Designing a Helical Minibinder Against a Paenibacillus MpsC Domain Protein

A surface that mixes exposed hydrocarbon with charged and hydroxyl-bearing side chains poses a chemical problem, because a binder must cover the nonpolar patches without stranding polar groups away from water. The site studied here, on the Na+-translocating membrane potential-generating system MpsC domain-containing protein from Paenibacillus, was such a surface.

The target sequence was: MCDSKMNKLIADICVLARSISKSTDGAIRIDVDYASHVDLFTVRVYKGQDTVSAIIWEDVYLDGVNKTVISDLTKIKNKIVEFLVAGEIDFTQLFVGSKGSKDMYFLIDRHHSIQKGKSGPK

The starting design, a 69-residue minibinder that met the target with two helices, was: MSKEGRKLAESLKRDYEKTLEKELEKFKKFLKEEGVSEKDAEESVKKFKEQAKVAKKKFNERLDNVLRN

In silico complex, binder last:
């Protein structure tokens, strides 16, 4: 396992967090926490003023006991990027000429929820 | 360190672009599964690509602004 790859992923996530928070004026908030006494890296993503329901909430132990640390951090980075992409696409404006437009909105919304995964208990 | 900051920024820009491409493929698959006509699907894909171009530009500018110093 390469510690430099782990550190790069952590840096990527931190830069994403700072970049998005600054550029969206807090409309999307990405909180990163490192609890050094247990070597725990935590990422929480919130939308707007909703501090109760994180749409992404991941904990990753960085010590050598966690054999999946690179995979875990990679998934977190991918989830954040996927969330940011999804937030910039207005799916309601993508359909043309379908008599099932209302049903298409419903199916798109369901598809979007599945793509977010099972993040963040309250 | 601005040189290493530029490499990190370019890596993240690439990740964002790849994710947009993945979302487009998921969208195409969704349109096929729902039985959308080939012509309507092509128009919907075109609209997706137009929005993705704007989203990519916006993301890149935000990232560059944060990492400028």
């Amino acid at each position: 396992m390469c510690d430099s790859k782990m550190n790069k992923l952590i840096a990527d996530i931190c830069v994403l967090a700072r970049s998005i928070s600054k550029s969206t004026d807090g409309a999307i908030r990405i909180d990163v926490d490192y609890a050094s006494h247990v070597d725990l890296f935590t990422v929480r993503v919130y939308k707007g003023q909703d501090t109760v329901s994180a749409i992404i909430w991941e904990d990753v132990y960085l010590d050598g006991v966690n054999k999946t640390v690179i995979s875990d951090l990679t998934k977190i980075k991918n989830k954040i990027v996927e969330f940011l992409v999804a937030g910039e696409i207005d799916f309601t404006q993508l359909f043309v000429g379908s008599k099932g437009s209302k049903d298409m909105y419903f199916l798109i919304d369901r598809h979007h929820s599945i793509q977010k995964g099972k993040s963040g208990p309250k | 360190m601005s040189k290493e900051g530029r490499k990190l920024a370019e890596s993240l820009k690439r990740d964002y672009e790849k994710t947009l491409e993945k979302e487009l493929e998921k969208f195409k698959k969704f349109l096929k599964e729902e039985g959308v006509s080939e012509k309507d699907a092509e128009e919907s894909v075109k609209k997706f690509k137009e929005q993705a171009k704007v989203a990519k530009k916006k993301f890149n500018e935000r990232l560059d602004n944060v990492l400028r110093n």

All structures and changes in binding came from computational prediction, and none was measured.

The first mutant, R62I, was computed to be strongly negative for binding relative to the starting design. Arg62, on the binder's second helix, had hydrogen-bonded to target Ser23 and formed a salt bridge with target Glu88. An isoleucine side chain can do neither, which may explain why the mutant could not be placed reliably on the target.

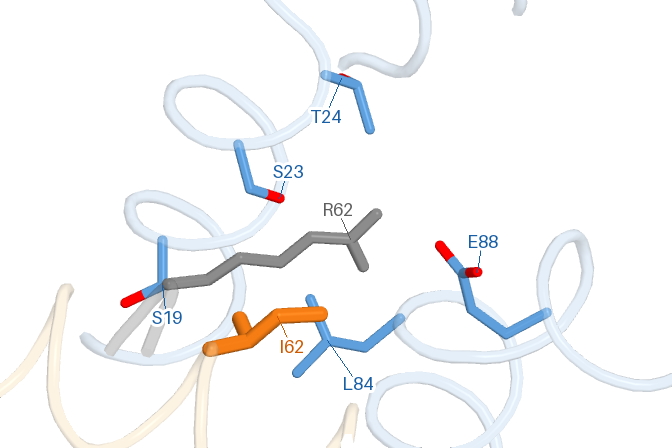
R62I is shown near target Ser19, Ser23 and Glu88, with the old side chain gray, the new one orange and target residues blue. Each close-up shows one of several predicted models, with close polar atoms joined by dashes; the description keeps to bonds found in a majority of the models.

The S44N mutant was predicted to perform worse than the starting design. On the second helix, Ser44 had hydrogen-bonded to the backbone of target Leu94. The longer asparagine bonded instead to the backbone of target Phe95 and Val96, while binder Asp40, Glu43 and Lys47 lost packing against that loop, suggesting a disturbed fit.

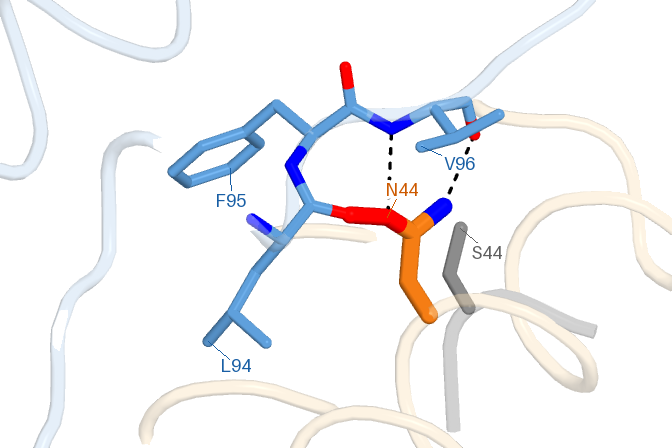
S44N is shown beside target Leu94, Phe95 and Val96.

The modelled effect of Y16F with K58I was to weaken binding greatly. In the starting design, first-helix Tyr16 lay against target Val81, Leu84 and Val85, and second-helix Lys58 paired with target Glu88. The mutant gave no dependable structure of the complex. Losing the salt bridge was a plausible cause, but this mutant could not separate the mutations.

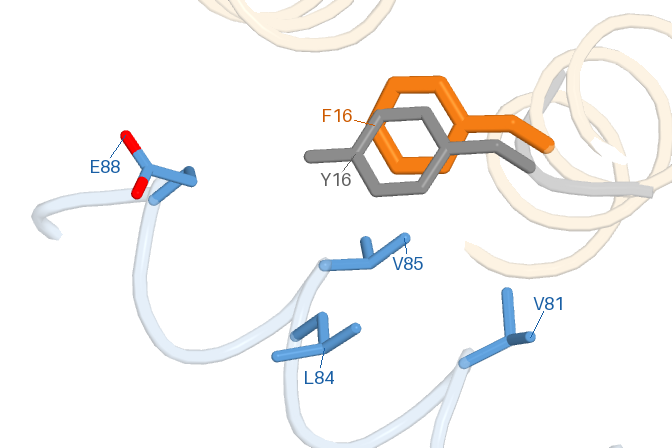
Y16F is laid onto the earlier design's pose, near target Val81, Leu84, Val85 and Glu88.

Compared with the starting design, L12Y, F30L and S44V together were predicted to reduce affinity. On the first helix, Tyr12 reached target Lys77 and the backbone of Asp12 but gave up Val15, while Leu30 exchanged target Phe95 and Met104 for Arg110 and His111. Val44 still touched target Leu94 but lacked the hydroxyl to bond to its backbone. Any of these changes could have contributed.

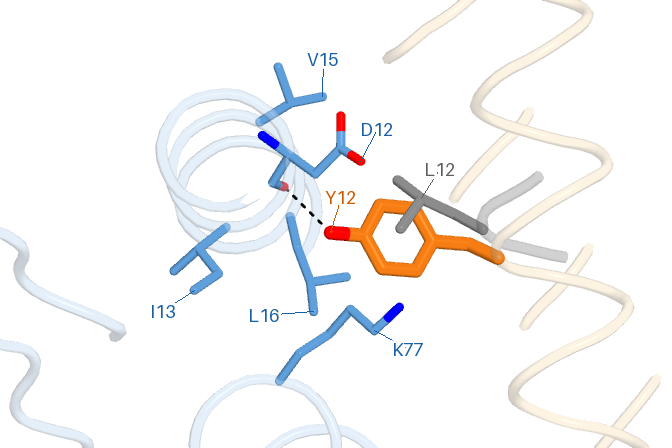
L12Y is shown among target Asp12, Val15, Leu16 and Lys77.

In the mutant carrying L63I and V66T, the predicted interaction was strengthened, making it the best design so far. Both positions lay late in the second helix, where residue 63 only grazed the target before and after. Thr66 gave up valine's contacts with target Arg18 but hydrogen-bonded to Ser19, which also gained a backbone hydrogen bond with binder Arg62. A small hydroxyl side chain plausibly suited this polar spot, although neither mutation was tested alone.

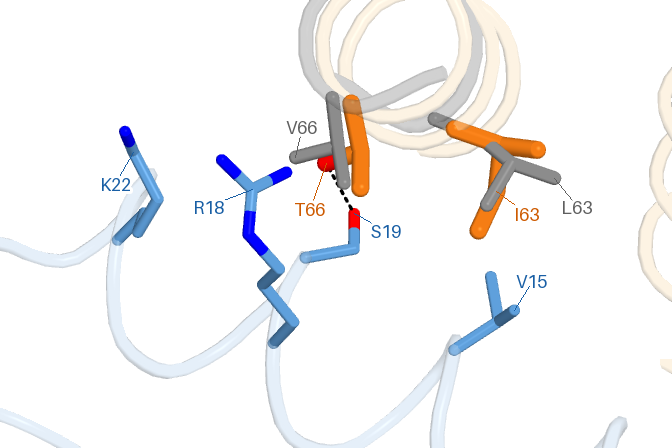
V66T and L63I are shown near target Val15, Arg18 and Ser19.

Adding L12V, F30Y and L31K to this design was expected to impair engagement severely. Val12 kept leucine's partners. Tyr30 left a nonpolar patch at target Met104, Leu107 and Ile108 to hydrogen-bond with Lys102 and Asp103, and Lys31, replacing a leucine that skimmed target Phe95, bonded to Ser98. The new polar contacts may have been poor compensation for reduced hydrophobic burial.

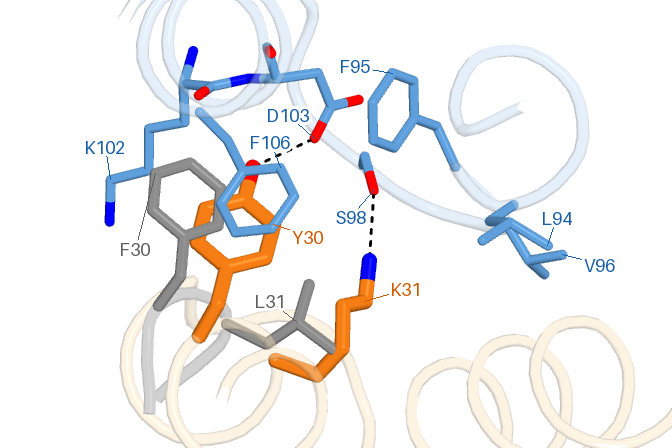
F30Y and L31K are shown with target Phe95, Ser98, Lys102, Asp103 and Phe106.

F30Y alone was computed to be neutral for binding against the best design so far and was not retained. Here the tyrosine rested on target Phe95, Phe106 and Leu107, staying in nonpolar surroundings as phenylalanine had. The preceding loss therefore seemed to require L12V, L31K or a combination of mutations.

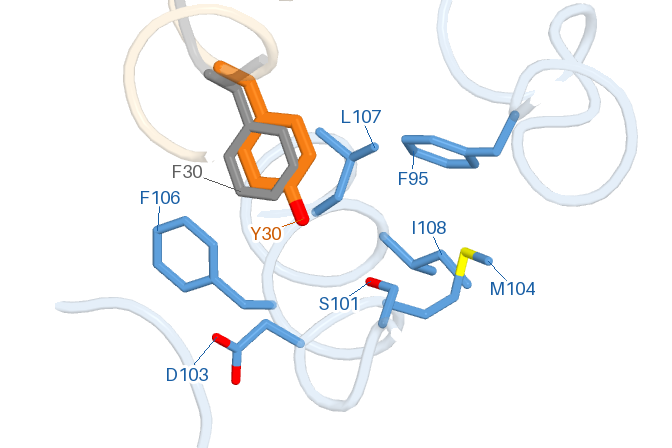
F30Y is shown near target Phe95, Met104, Phe106 and Leu107.

The Y16F mutant was predicted to perform better than the best design so far and was carried forward. Its ring remained on target Leu84 and Val85, though contact with Val81 lapsed in this model. Removing the hydroxyl probably made the ring easier to bury against these aliphatic residues. The result also cast suspicion on K58I in the earlier pair, albeit in a different background.

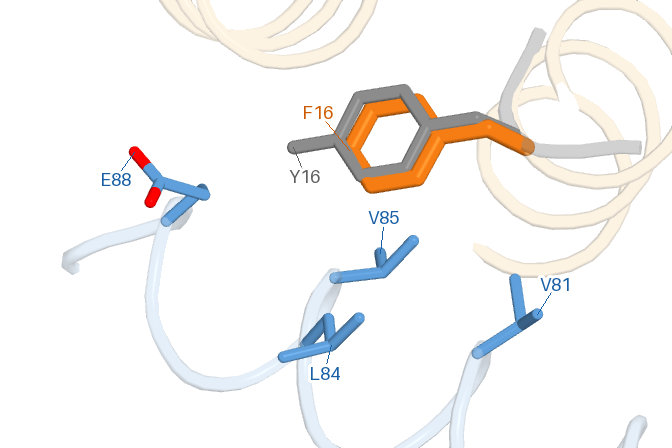
Y16F is shown against target Val81, Leu84 and Val85.

The predicted effect of E23I with L67M was to weaken binding sharply. On the first helix, Ile23 kept glutamate's contact with target Val85 and added Phe91, while Met67, near the end of the second helix, lay on target Val15 as leucine had. These contacts did not explain the loss.

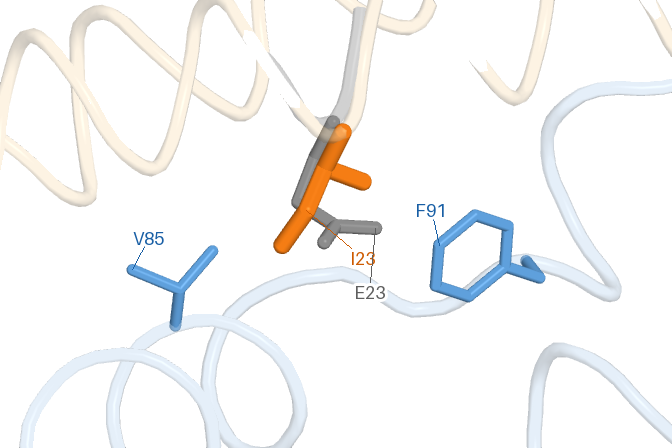
E23I is shown beside target Val85 and Phe91.

R62I, now made in the best design so far, was predicted to reduce affinity greatly. This time the complex could be modelled, and isoleucine touched target Ser19 and Ser23 without arginine's hydrogen bonds to them or its salt bridge to Glu88. Nonpolar contact apparently could not replace the reach and charge of the guanidinium group.

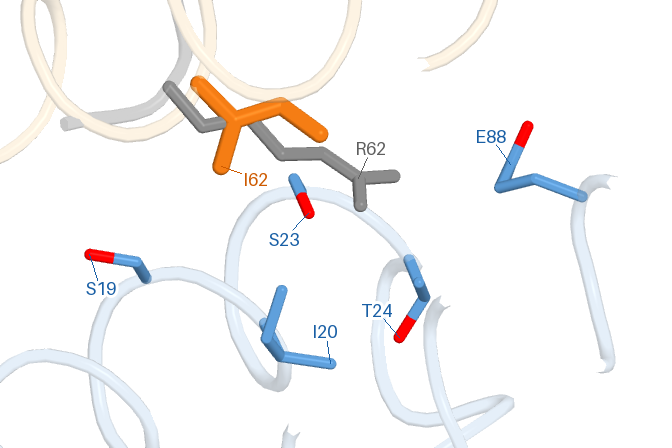
R62I is shown with target Ser19, Ser23 and Glu88.

In the mutant combining E4A, L8I and T19A, all on the first helix, the modelled interaction was strengthened, and it became the best design so far. Residue 4 had no lasting target contact in either form. Ile8 kept target Val15 and exchanged Ala11 for Lys8 and Asp12, whereas Ala19 kept target Val85 but lost Val81 and Glu82. Binder Asp15 also no longer sat close to target Asp12. Relief of that repulsion may have helped, but no single mutation could be credited.

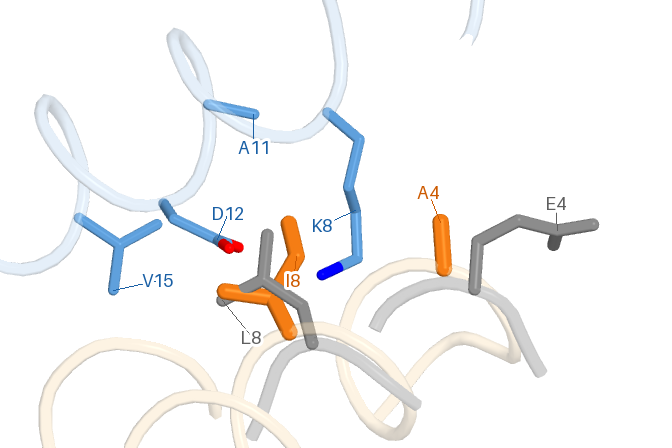
L8I and E4A are shown with target Lys8, Ala11, Asp12 and Val15.

With E23K and F48M, the binder's engagement was expected to be preserved. Lys23 retained target Val85 and Phe91 and added Ala86, while second-helix Met48 retained target Ile89 and Leu94 and added Phe91. Tolerance of the charge reversal suggested that residue 23 contributed through the methylene stem common to glutamate and lysine. Neither mutation was kept.

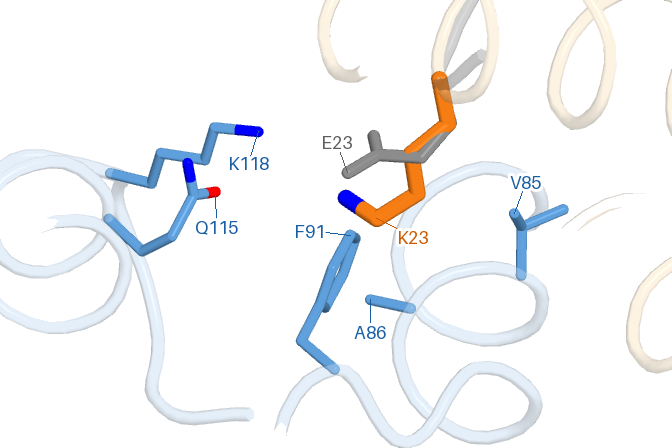
E23K is shown near target Val85, Ala86 and Phe91.

K47M was computed to leave binding about level with the best design so far and was set aside. On the second helix, Lys47 had lain across target Leu94 and Val96, and methionine kept only Leu94. The lysine's charge thus appeared dispensable.

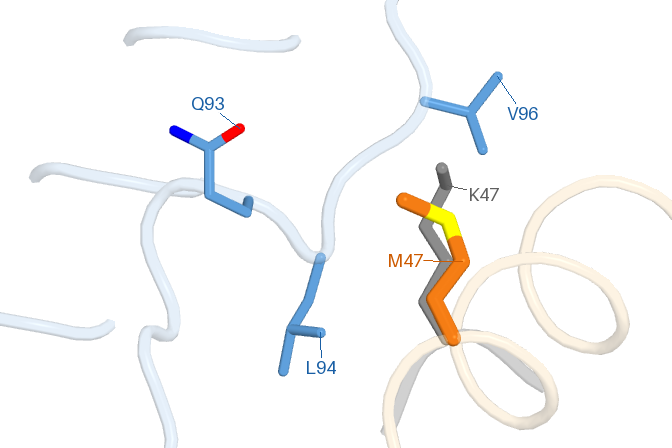
K47M is shown beside target Gln93, Leu94 and Val96.

The mutant with K7Y, F30H and K58Y was predicted to perform far worse than the best design so far. First-helix Lys7 had only brushed target Lys8, but Phe30 had nestled among target Phe95, Leu107, Arg110, His111 and Ile114, and Lys58 had paired with target Glu88. No trustworthy binding arrangement emerged. The more polar ring at position 30 and the missing salt bridge were both plausible causes.

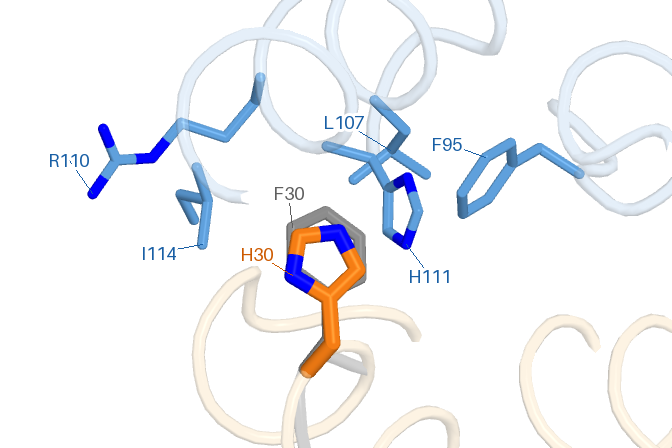
F30H is laid onto the earlier design's pose, among target Phe95, Leu107, Arg110, His111 and Ile114.

The modelled effect of L67K was to leave binding much as it was, and the mutation was not adopted. Leucine had rested on target Val15, whereas lysine found no steady partner, suggesting that this contact at the helix end mattered little.

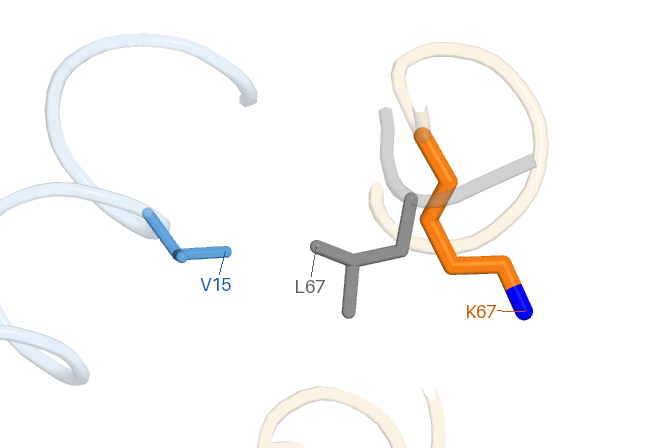
L67K is shown with target Val15.

D40H with F59Y, compared with the best design so far, was predicted to preserve affinity, and neither was retained. Both lay on the second helix. His40 kept target Val96 but lost aspartate's hydrogen bonds to Ser98 and Ser101, and Tyr59 kept target Leu16 but lost Ile20. The remaining packing may have sufficed, or opposing effects may have cancelled.

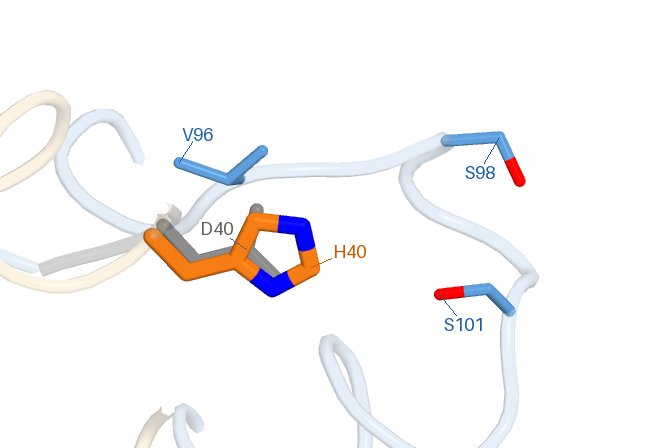
D40H is shown near target Val96, Ser98 and Ser101.

The best design overall carried E4A, L8I, Y16F, T19A, L63I and V66T. It had a confidently modelled interface and was predicted to bind far better than the starting design.

Its sequence was: MSKAGRKIAESLKRDFEKALEKELEKFKKFLKEEGVSEKDAEESVKKFKEQAKVAKKKFNERIDNTLRN

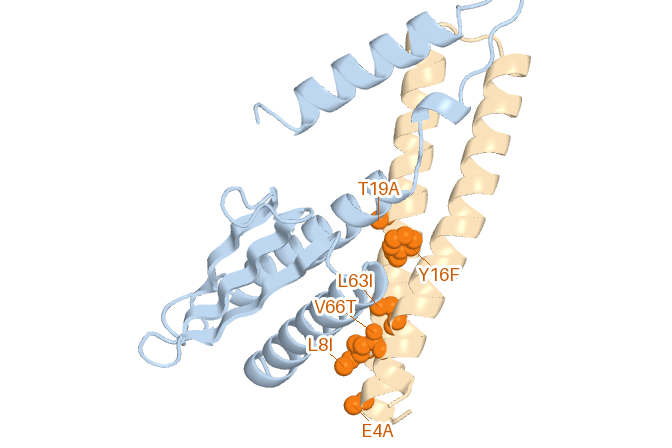
The whole final complex is shown with the target pale blue, the binder pale orange and the side chains that differ from the start as orange spheres.

Taken together, the predictions favored nonpolar packing secured by specific polar contacts. On the binder's first helix, this meant phenylalanine over tyrosine at position 16, against target Leu84 and Val85, and phenylalanine or tyrosine at position 30, near target Phe95 and Leu107. Aliphatic Ile8 and Leu12 covered target Val15, and Ala19 and a long, flexible residue 23 met target Val85, although these positions were only varied in combination. On the second helix, the predictions favored a small hydrogen-bonding serine at position 44, against the backbone of target Leu94, and most clearly Arg62, spanning target Ser23 and Glu88. Grouped mutations also supported Lys58 beside target Glu88 and Thr66 beside target Ser19, while positions 40, 47, 48, 59 and 67 each tolerated a substitution. The changes to avoid were uncharged replacements for the basic residues facing target Glu88 and a bulkier residue at position 44. Added contacts alone were no assurance of stronger predicted binding.